# Mutating an antibody Fv against a YCII-related domain-containing protein

The target is a YCII-related domain-containing protein from Boletales.

Target sequence: MSANSELSKFVVWAPDCTDEGALARRLAVRSSHLENANMLSKQGIVRTAGGVLTPDSADAAPSHRKFFGSCLIFEADSLEAVRQHVEEDVYYKTGVWDKEKLLILPILIATGLPPVVPS

Starting Fv, numbered sequentially along each chain: VH: EVQLVQSGAEVKKPGSSVKVSCKASGGSFGISFISWVRQAPGQGLEWMGVILPINDYTNYAQKFQGRVTITADESTSTAYMELSSLRSEDTAVYYCARQVYSGDTDDTIEYWGQGTLVTVSS VL: NFMLTQPHSVSESPGKTVTISCTRSSGSFRIGHAQWYQQRPGSAPTTVIYDNKKRPSGVPDRFSGSIDSSSNSASLTISGLKTEDEADYYCQSFDVETGVIVFGGGTKLTVL

Backbone model:
């Protein structure tokens, strides 16, 4: 089955907006974003995802960690299907993610992905 | 565990200013929203504004814009609310309320300070 | 901006179930989640429901929350009513575009 599939995996690279209110917006709607991401993960659509931090956050205490954006791996029938999920995300709708910098690209997974987590 | 301790009651004259402090313990102060909410006698809860301490982002209710200033000091884990040009209708209990992010889930639970009575009388 | 509308008061007998409604005039509780606070006389508010339906540790499981997209409302349901549940209850949400926090007017629960 997978040998006959075309490209079915996509990376979403979603930097945050950099205006003064962007972090506040991200934190304010994070629970709604995670609720949707968890739903899509249980459906096998989001295969893995996370908040991306700035480089100086790697050695910082939790109170000093700063978000750069989000990164997600999707499994879907097309790039357009992924785009629809991205555009329905609260981070896209409310201007947490910088729409001008957002990338959706097909990806060849070399080392596997976490298994789909059932509900 | 999570505690918010506010400064003591104050009696103020009309036209003066008041500055109420809110010292937080537990959790991560910088990424916790801290709101100020007041309650006039016999009335409901009225949101005044919010700060996100890590970058000093503030947002004020339109009613208080120009009279309220909310600040935070990460080194002491303390937020402040200053209300200027006081009048008798500003007599209220002033609360700080903190959204504490758990870090391992999407849990953001609001914790409230004990309240600070500010009485404005001539 | 939007408004949150709650009934002014509700009453019910011990052991019964009461539901307190909170109607949002615009926007969605799916994005601006509902919080519910209990305030007993002379006390600071305390959280009984957050993120629409989650219960903090120490809040009895007879407290539950829900939202209804068709009526754009949130509900606090208290089953097995006890006299200690007599308090004012406030719903709260936020406007995701402006960051403004909005409280409902509060509901006085009387346990008769």

All structures and binding effects here are computed estimates that only experiments could confirm.

## Design 1

In the starting design, our current lead, heavy-chain Y57 rests on target G21 and A24, and light-chain R30 makes a backbone hydrogen bond to target S32. Does heavy-chain Y57→L + light-chain R30→K raise, lower or preserve binding?

Prediction: It lowers it sharply. No reliable pose emerges, so contacts cannot show which mutation is responsible.

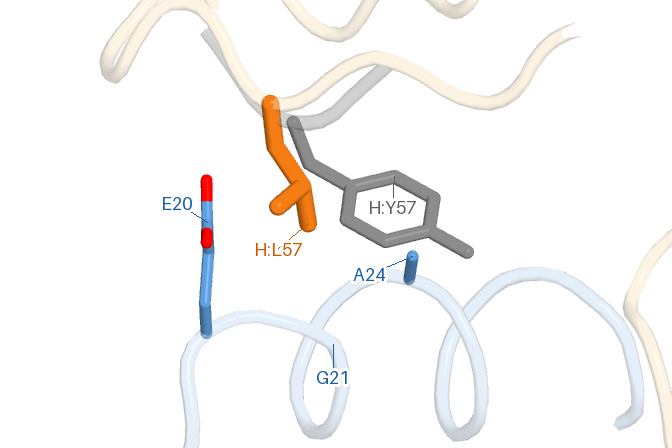
Heavy-chain Y57→L overlaid on the earlier pose, with the old side chain gray, the new one orange, and target E20, G21 and A24 blue. These views use one predicted model apiece and draw its polar contacts as dashes; only those that persist from model to model count as bonds in the text.

## Design 2

Heavy-chain F33 lies against target A24, L27 and A28, while heavy-chain N55 hydrogen-bonds to the backbone of target E20. Does F33→L + N55→F loosen the antibody's hold?

Prediction: Yes, greatly. The complex cannot be modelled with confidence. Leucine may cover the helix less fully than a ring, and phenylalanine cannot supply asparagine's hydrogen bond.

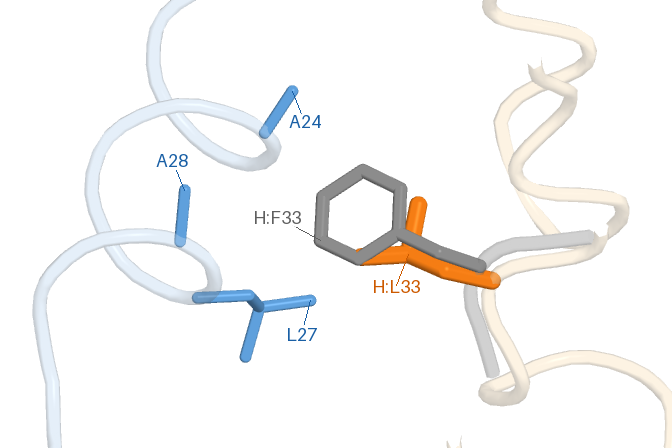
Heavy-chain F33→L overlaid on the earlier pose, with target A24, L27 and A28.

## Design 3

Heavy-chain D106 touches target L34, further along the helix that heavy-chain F33 covers. Does F33→L + D106→L undermine the current lead?

Prediction: Yes, severely. The binding geometry is again uncertain. Suspicion falls on F33→L, shared with Design 2, though it is not tested alone.

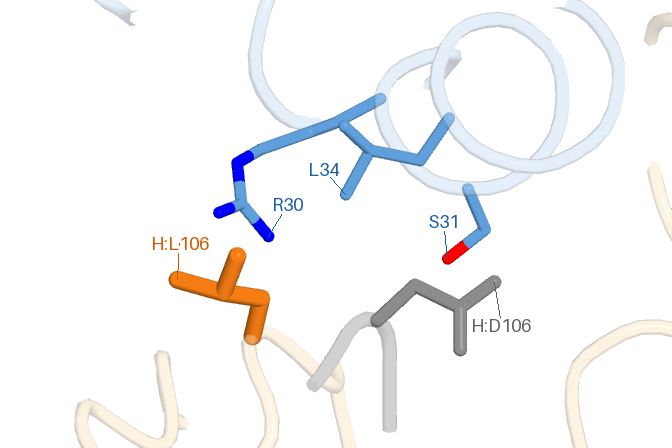
Heavy-chain D106→L with target R30, S31 and L34.

## Design 4

In CDR-H3, heavy-chain Y101 touches and hydrogen-bonds to target R30, while heavy-chain G103 has no lasting contact. Would one anticipate weaker binding from Y101→F + G103→L?

Prediction: No, better binding is anticipated, and this becomes the current lead. Heavy-chain F101 meets target L27, heavy-chain L103 reaches target R65 and F67, and heavy-chain S102 gains a backbone hydrogen bond to target R30. The added nonpolar contact probably outweighs the loss of tyrosine's hydroxyl.

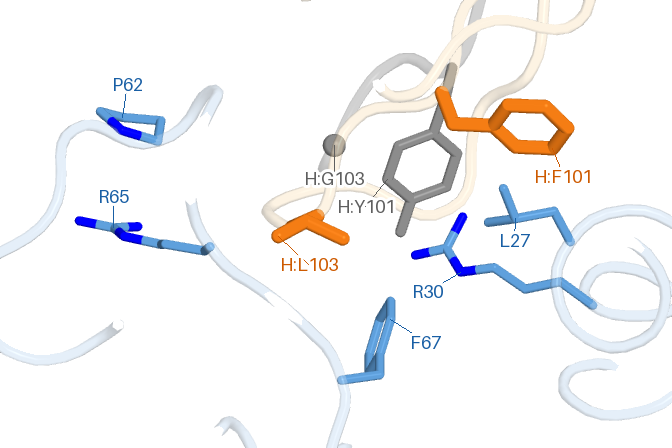
Heavy-chain Y101→F + G103→L with target L27, R30, R65 and F67.

## Design 5

Heavy-chain F33 still covers target A24, L27 and A28, and light-chain D51 hydrogen-bonds to target S31. Does heavy-chain F33→R + light-chain D51→Y raise, lower or preserve binding?

Prediction: It lowers it greatly. Without a dependable pose, any reason is tentative: arginine would bring charge to a nonpolar patch, and tyrosine might crowd a small polar site.

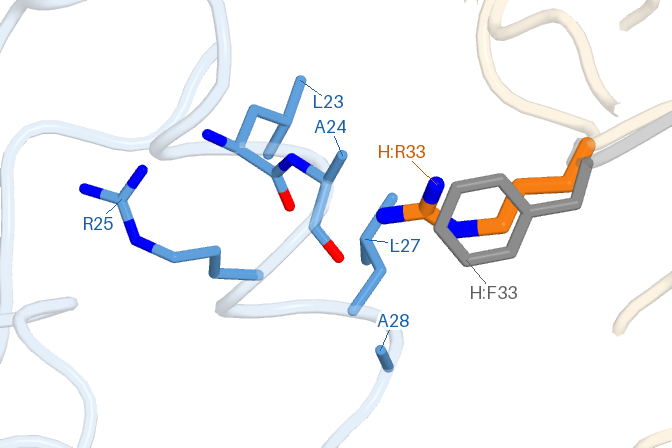
Heavy-chain F33→R overlaid on the earlier pose, with target A24, L27 and A28.

## Design 6

Light-chain G99, in CDR-L3, makes no consistent contact with the target. Does G99→L reduce the antibody's hold?

Prediction: No, the hold becomes firmer, and the mutation joins the current lead. The leucine settles against target A24 and R25. It likely fills space that glycine leaves empty, burying alanine's methyl group and the hydrocarbon part of arginine.

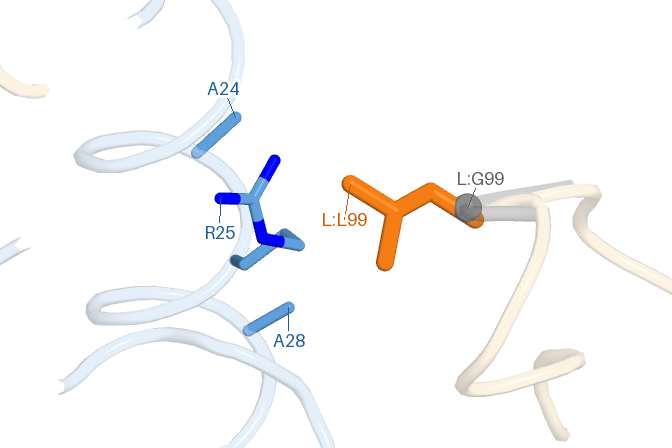
Light-chain G99→L with target A24, R25 and A28.

## Design 7

Heavy-chain Y57 covers target G21 and A24, and heavy-chain S102 makes a backbone hydrogen bond to target R30. Does Y57→R + S102→I undermine what the current lead does well?

Prediction: Yes, badly. The new arginine only grazes target E20, G21 and A24, while isoleucine keeps the backbone bond. Light-chain F94 and L99 lose target V29 and R25, respectively, although light-chain K53 gains a salt bridge to target E35. A flat ring probably suits the small glycine and alanine better than a flexible charged chain, but either mutation could contribute.

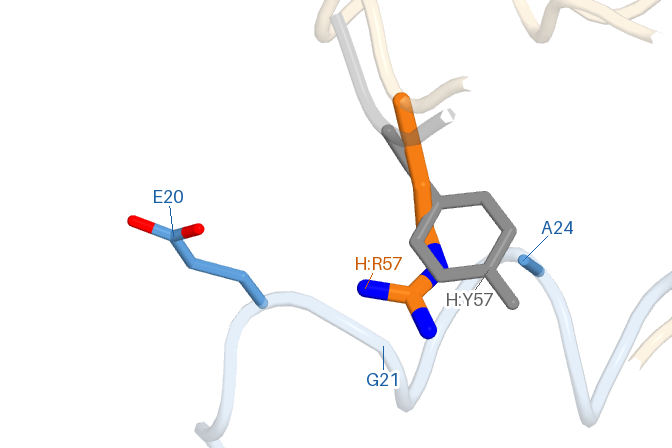
Heavy-chain Y57→R with target E20, G21 and A24.

## Design 8

Heavy-chain F33 spans target A24, L27 and A28, and heavy-chain T105 forms a backbone hydrogen bond with target R30. Would one expect F33→W + T105→L to bind less well than the current lead?

Prediction: Yes, far weaker binding is expected. Tryptophan retains only target A24, and heavy-chain I31 loses its contact with target L27. Leucine preserves the backbone bond, which suggests, without proving, that the larger ring is the poor fit.

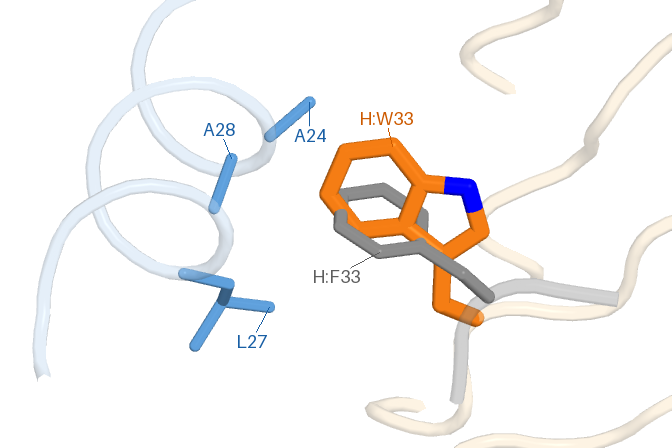
Heavy-chain F33→W with target A24, L27 and A28.

## Design 9

Heavy-chain S102 has its backbone bond to target R30, whereas heavy-chain T108 has no stable target partner. Does S102→D + T108→D raise, lower or preserve binding?

Prediction: It raises it, and both mutations are carried forward. Heavy-chain D102 keeps the bond, heavy-chain D108 brushes target S31, and heavy-chain L103 now leans on target R30. Negative charge may complement that arginine or reposition the loop, but no new salt bridge appears, and neither mutation can be credited alone.

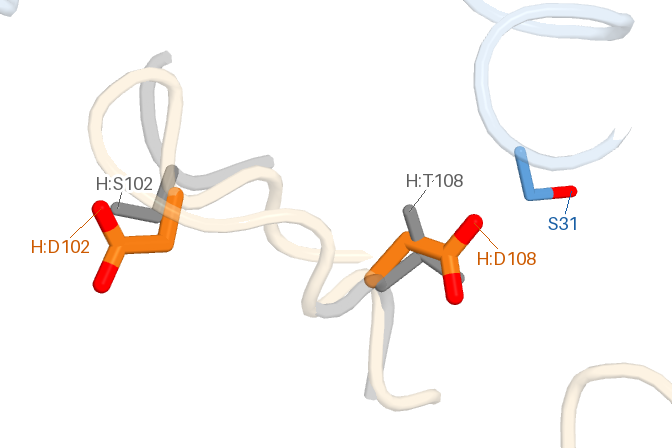
Heavy-chain S102→D + T108→D with target S31.

## Design 10

In the current lead, heavy-chain S28 touches target S63, and heavy-chain N55 bonds to the backbone of target E20. Does S28→Y + N55→F weaken the hold?

Prediction: Yes, the hold is much reduced. Tyrosine contacts target P62 and S63, while phenylalanine trades the hydrogen bond for contact with target L23. Design 2 also carries N55→F, so that bond may matter more than extra bulk, though neither design isolates it.

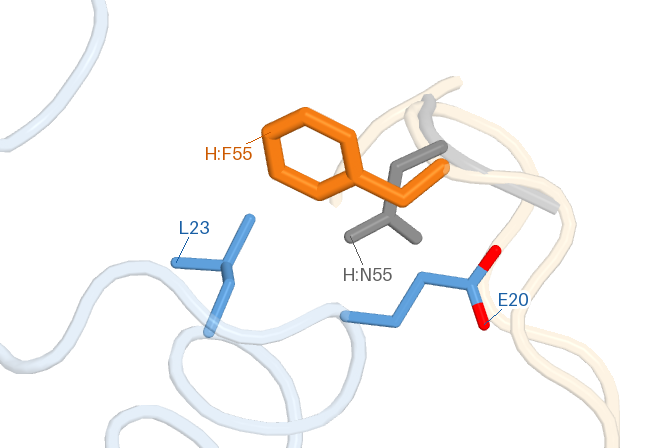
Heavy-chain N55→F with target E20 and L23.

## Design 11

Target S31 receives a glancing contact from heavy-chain D108 and a hydrogen bond from light-chain D51. Does heavy-chain D108→L + light-chain D51→S undermine the current lead?

Prediction: Yes, it undermines it. The new leucine finds no steady partner, serine only skims target S31, and heavy-chain L103 stops packing against target R30. Serine may be too short to keep the bond, though the loss of either negative charge could also matter.

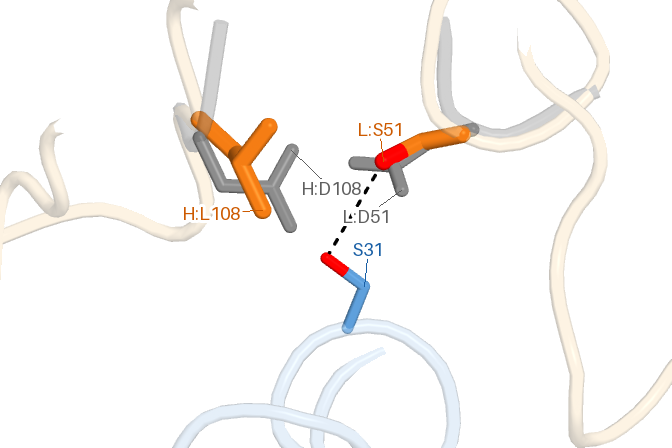
Light-chain D51→S + heavy-chain D108→L with target S31.

## Design 12

Heavy-chain L103 sits against target R30 and F67, with a backbone hydrogen bond to that arginine. Would one anticipate weaker binding from L103→K?

Prediction: Yes, weaker binding is anticipated. Lysine makes no lasting contact, and heavy-chain I31 and F101 both lose target L27. Since glycine also fails to engage here, the site seems to favor nonpolar bulk, and nearby target arginines may repel lysine.

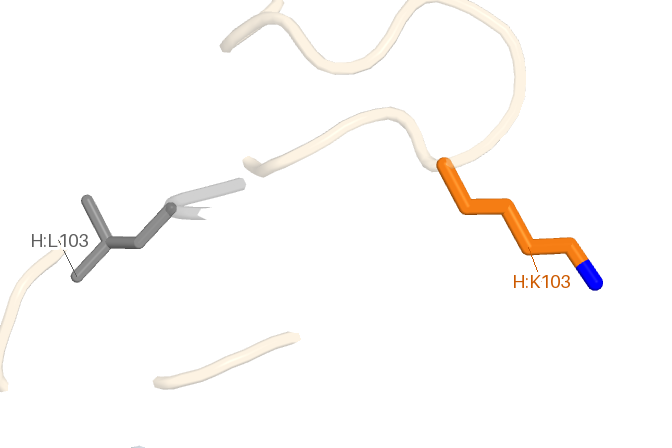
Heavy-chain L103→K, with the earlier antibody overlaid on the new pose.

## Design 13

Light-chain L99 rests against target A24 and R25. Does L99→D raise, lower or preserve binding?

Prediction: It lowers it. Aspartate scarcely reaches target R25, and light-chain F94 loses target V29. Together with Design 6, this suggests that nonpolar coverage is worth more here than a short side chain of opposite charge to the arginine.

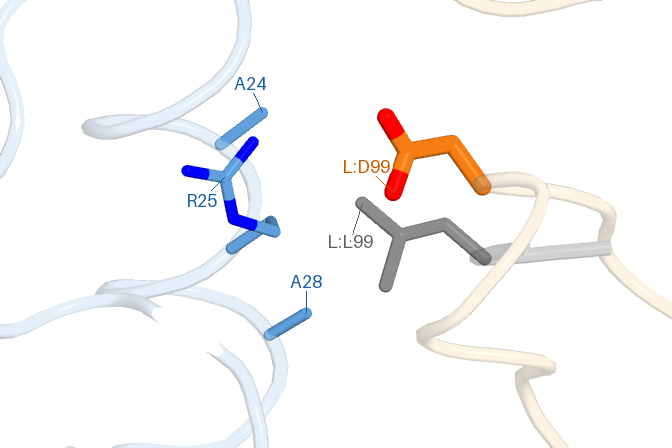
Light-chain L99→D with target A24, R25 and A28.

## Design 14

Heavy-chain I31 contacts target L27, and heavy-chain D107 just grazes target R30. Does I31→Y + D107→W loosen the hold?

Prediction: No, the hold is about the same, and the current lead stays. Tyrosine touches target L23, L27 and S63 and hydrogen-bonds to the backbone of target R65, while tryptophan makes no steady contact. Heavy-chain S28 loses target S63, and heavy-chain L103 loses both its bond and its packing with target R30. The gains and losses plausibly cancel.

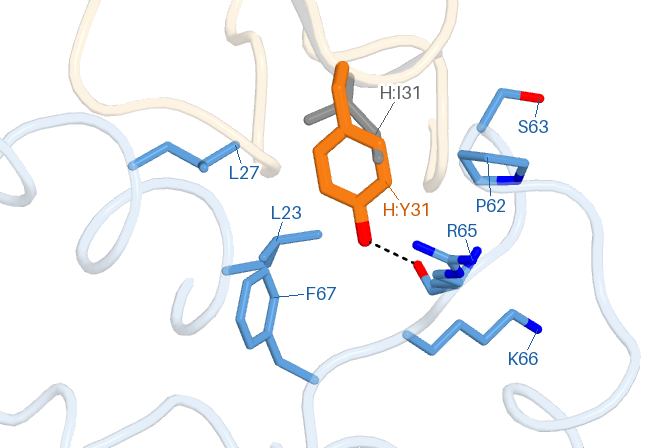
Heavy-chain I31→Y with target L23, L27, S63 and R65.

## What this target wants from a binder

Design 9 is the best overall, with far better predicted binding than the start. It carries heavy-chain Y101→F + S102→D + G103→L + T108→D and light-chain G99→L.

Final sequence: VH: EVQLVQSGAEVKKPGSSVKVSCKASGGSFGISFISWVRQAPGQGLEWMGVILPINDYTNYAQKFQGRVTITADESTSTAYMELSSLRSEDTAVYYCARQVFDLDTDDDIEYWGQGTLVTVSS VL: NFMLTQPHSVSESPGKTVTISCTRSSGSFRIGHAQWYQQRPGSAPTTVIYDNKKRPSGVPDRFSGSIDSSSNSASLTISGLKTEDEADYYCQSFDVETLVIVFGGGTKLTVL

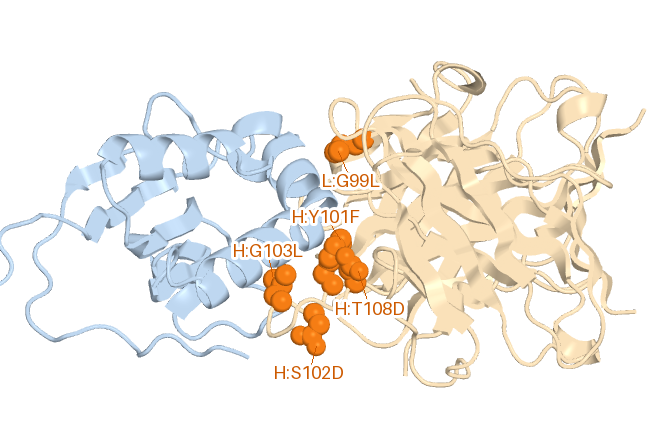
The final complex, with the target pale blue, the antibody pale orange, and side chains that differ from the start as orange spheres.

The predictions favor nonpolar coverage of the target helix around A24, L27 and A28, supplied by heavy-chain I31, F33, L52, Y57 and F101 and light-chain F94 and L99. Single mutations give the clearest support to leucine at light-chain 99 and at heavy-chain 103, which meets target R30 and F67.

They also favor keeping the surrounding hydrogen bonds: heavy-chain N55 to target E20, the CDR-H3 backbone bonds to target R30, and light-chain H33 and D51 to target S31. Aspartates at heavy-chain 102 and 108 are favored as a pair.

They argue against lysine at heavy-chain 103 and aspartate at light-chain 99. Replacing heavy-chain F33, N55 or Y57, or light-chain D51, also looks best avoided, although that evidence comes entirely from paired mutations.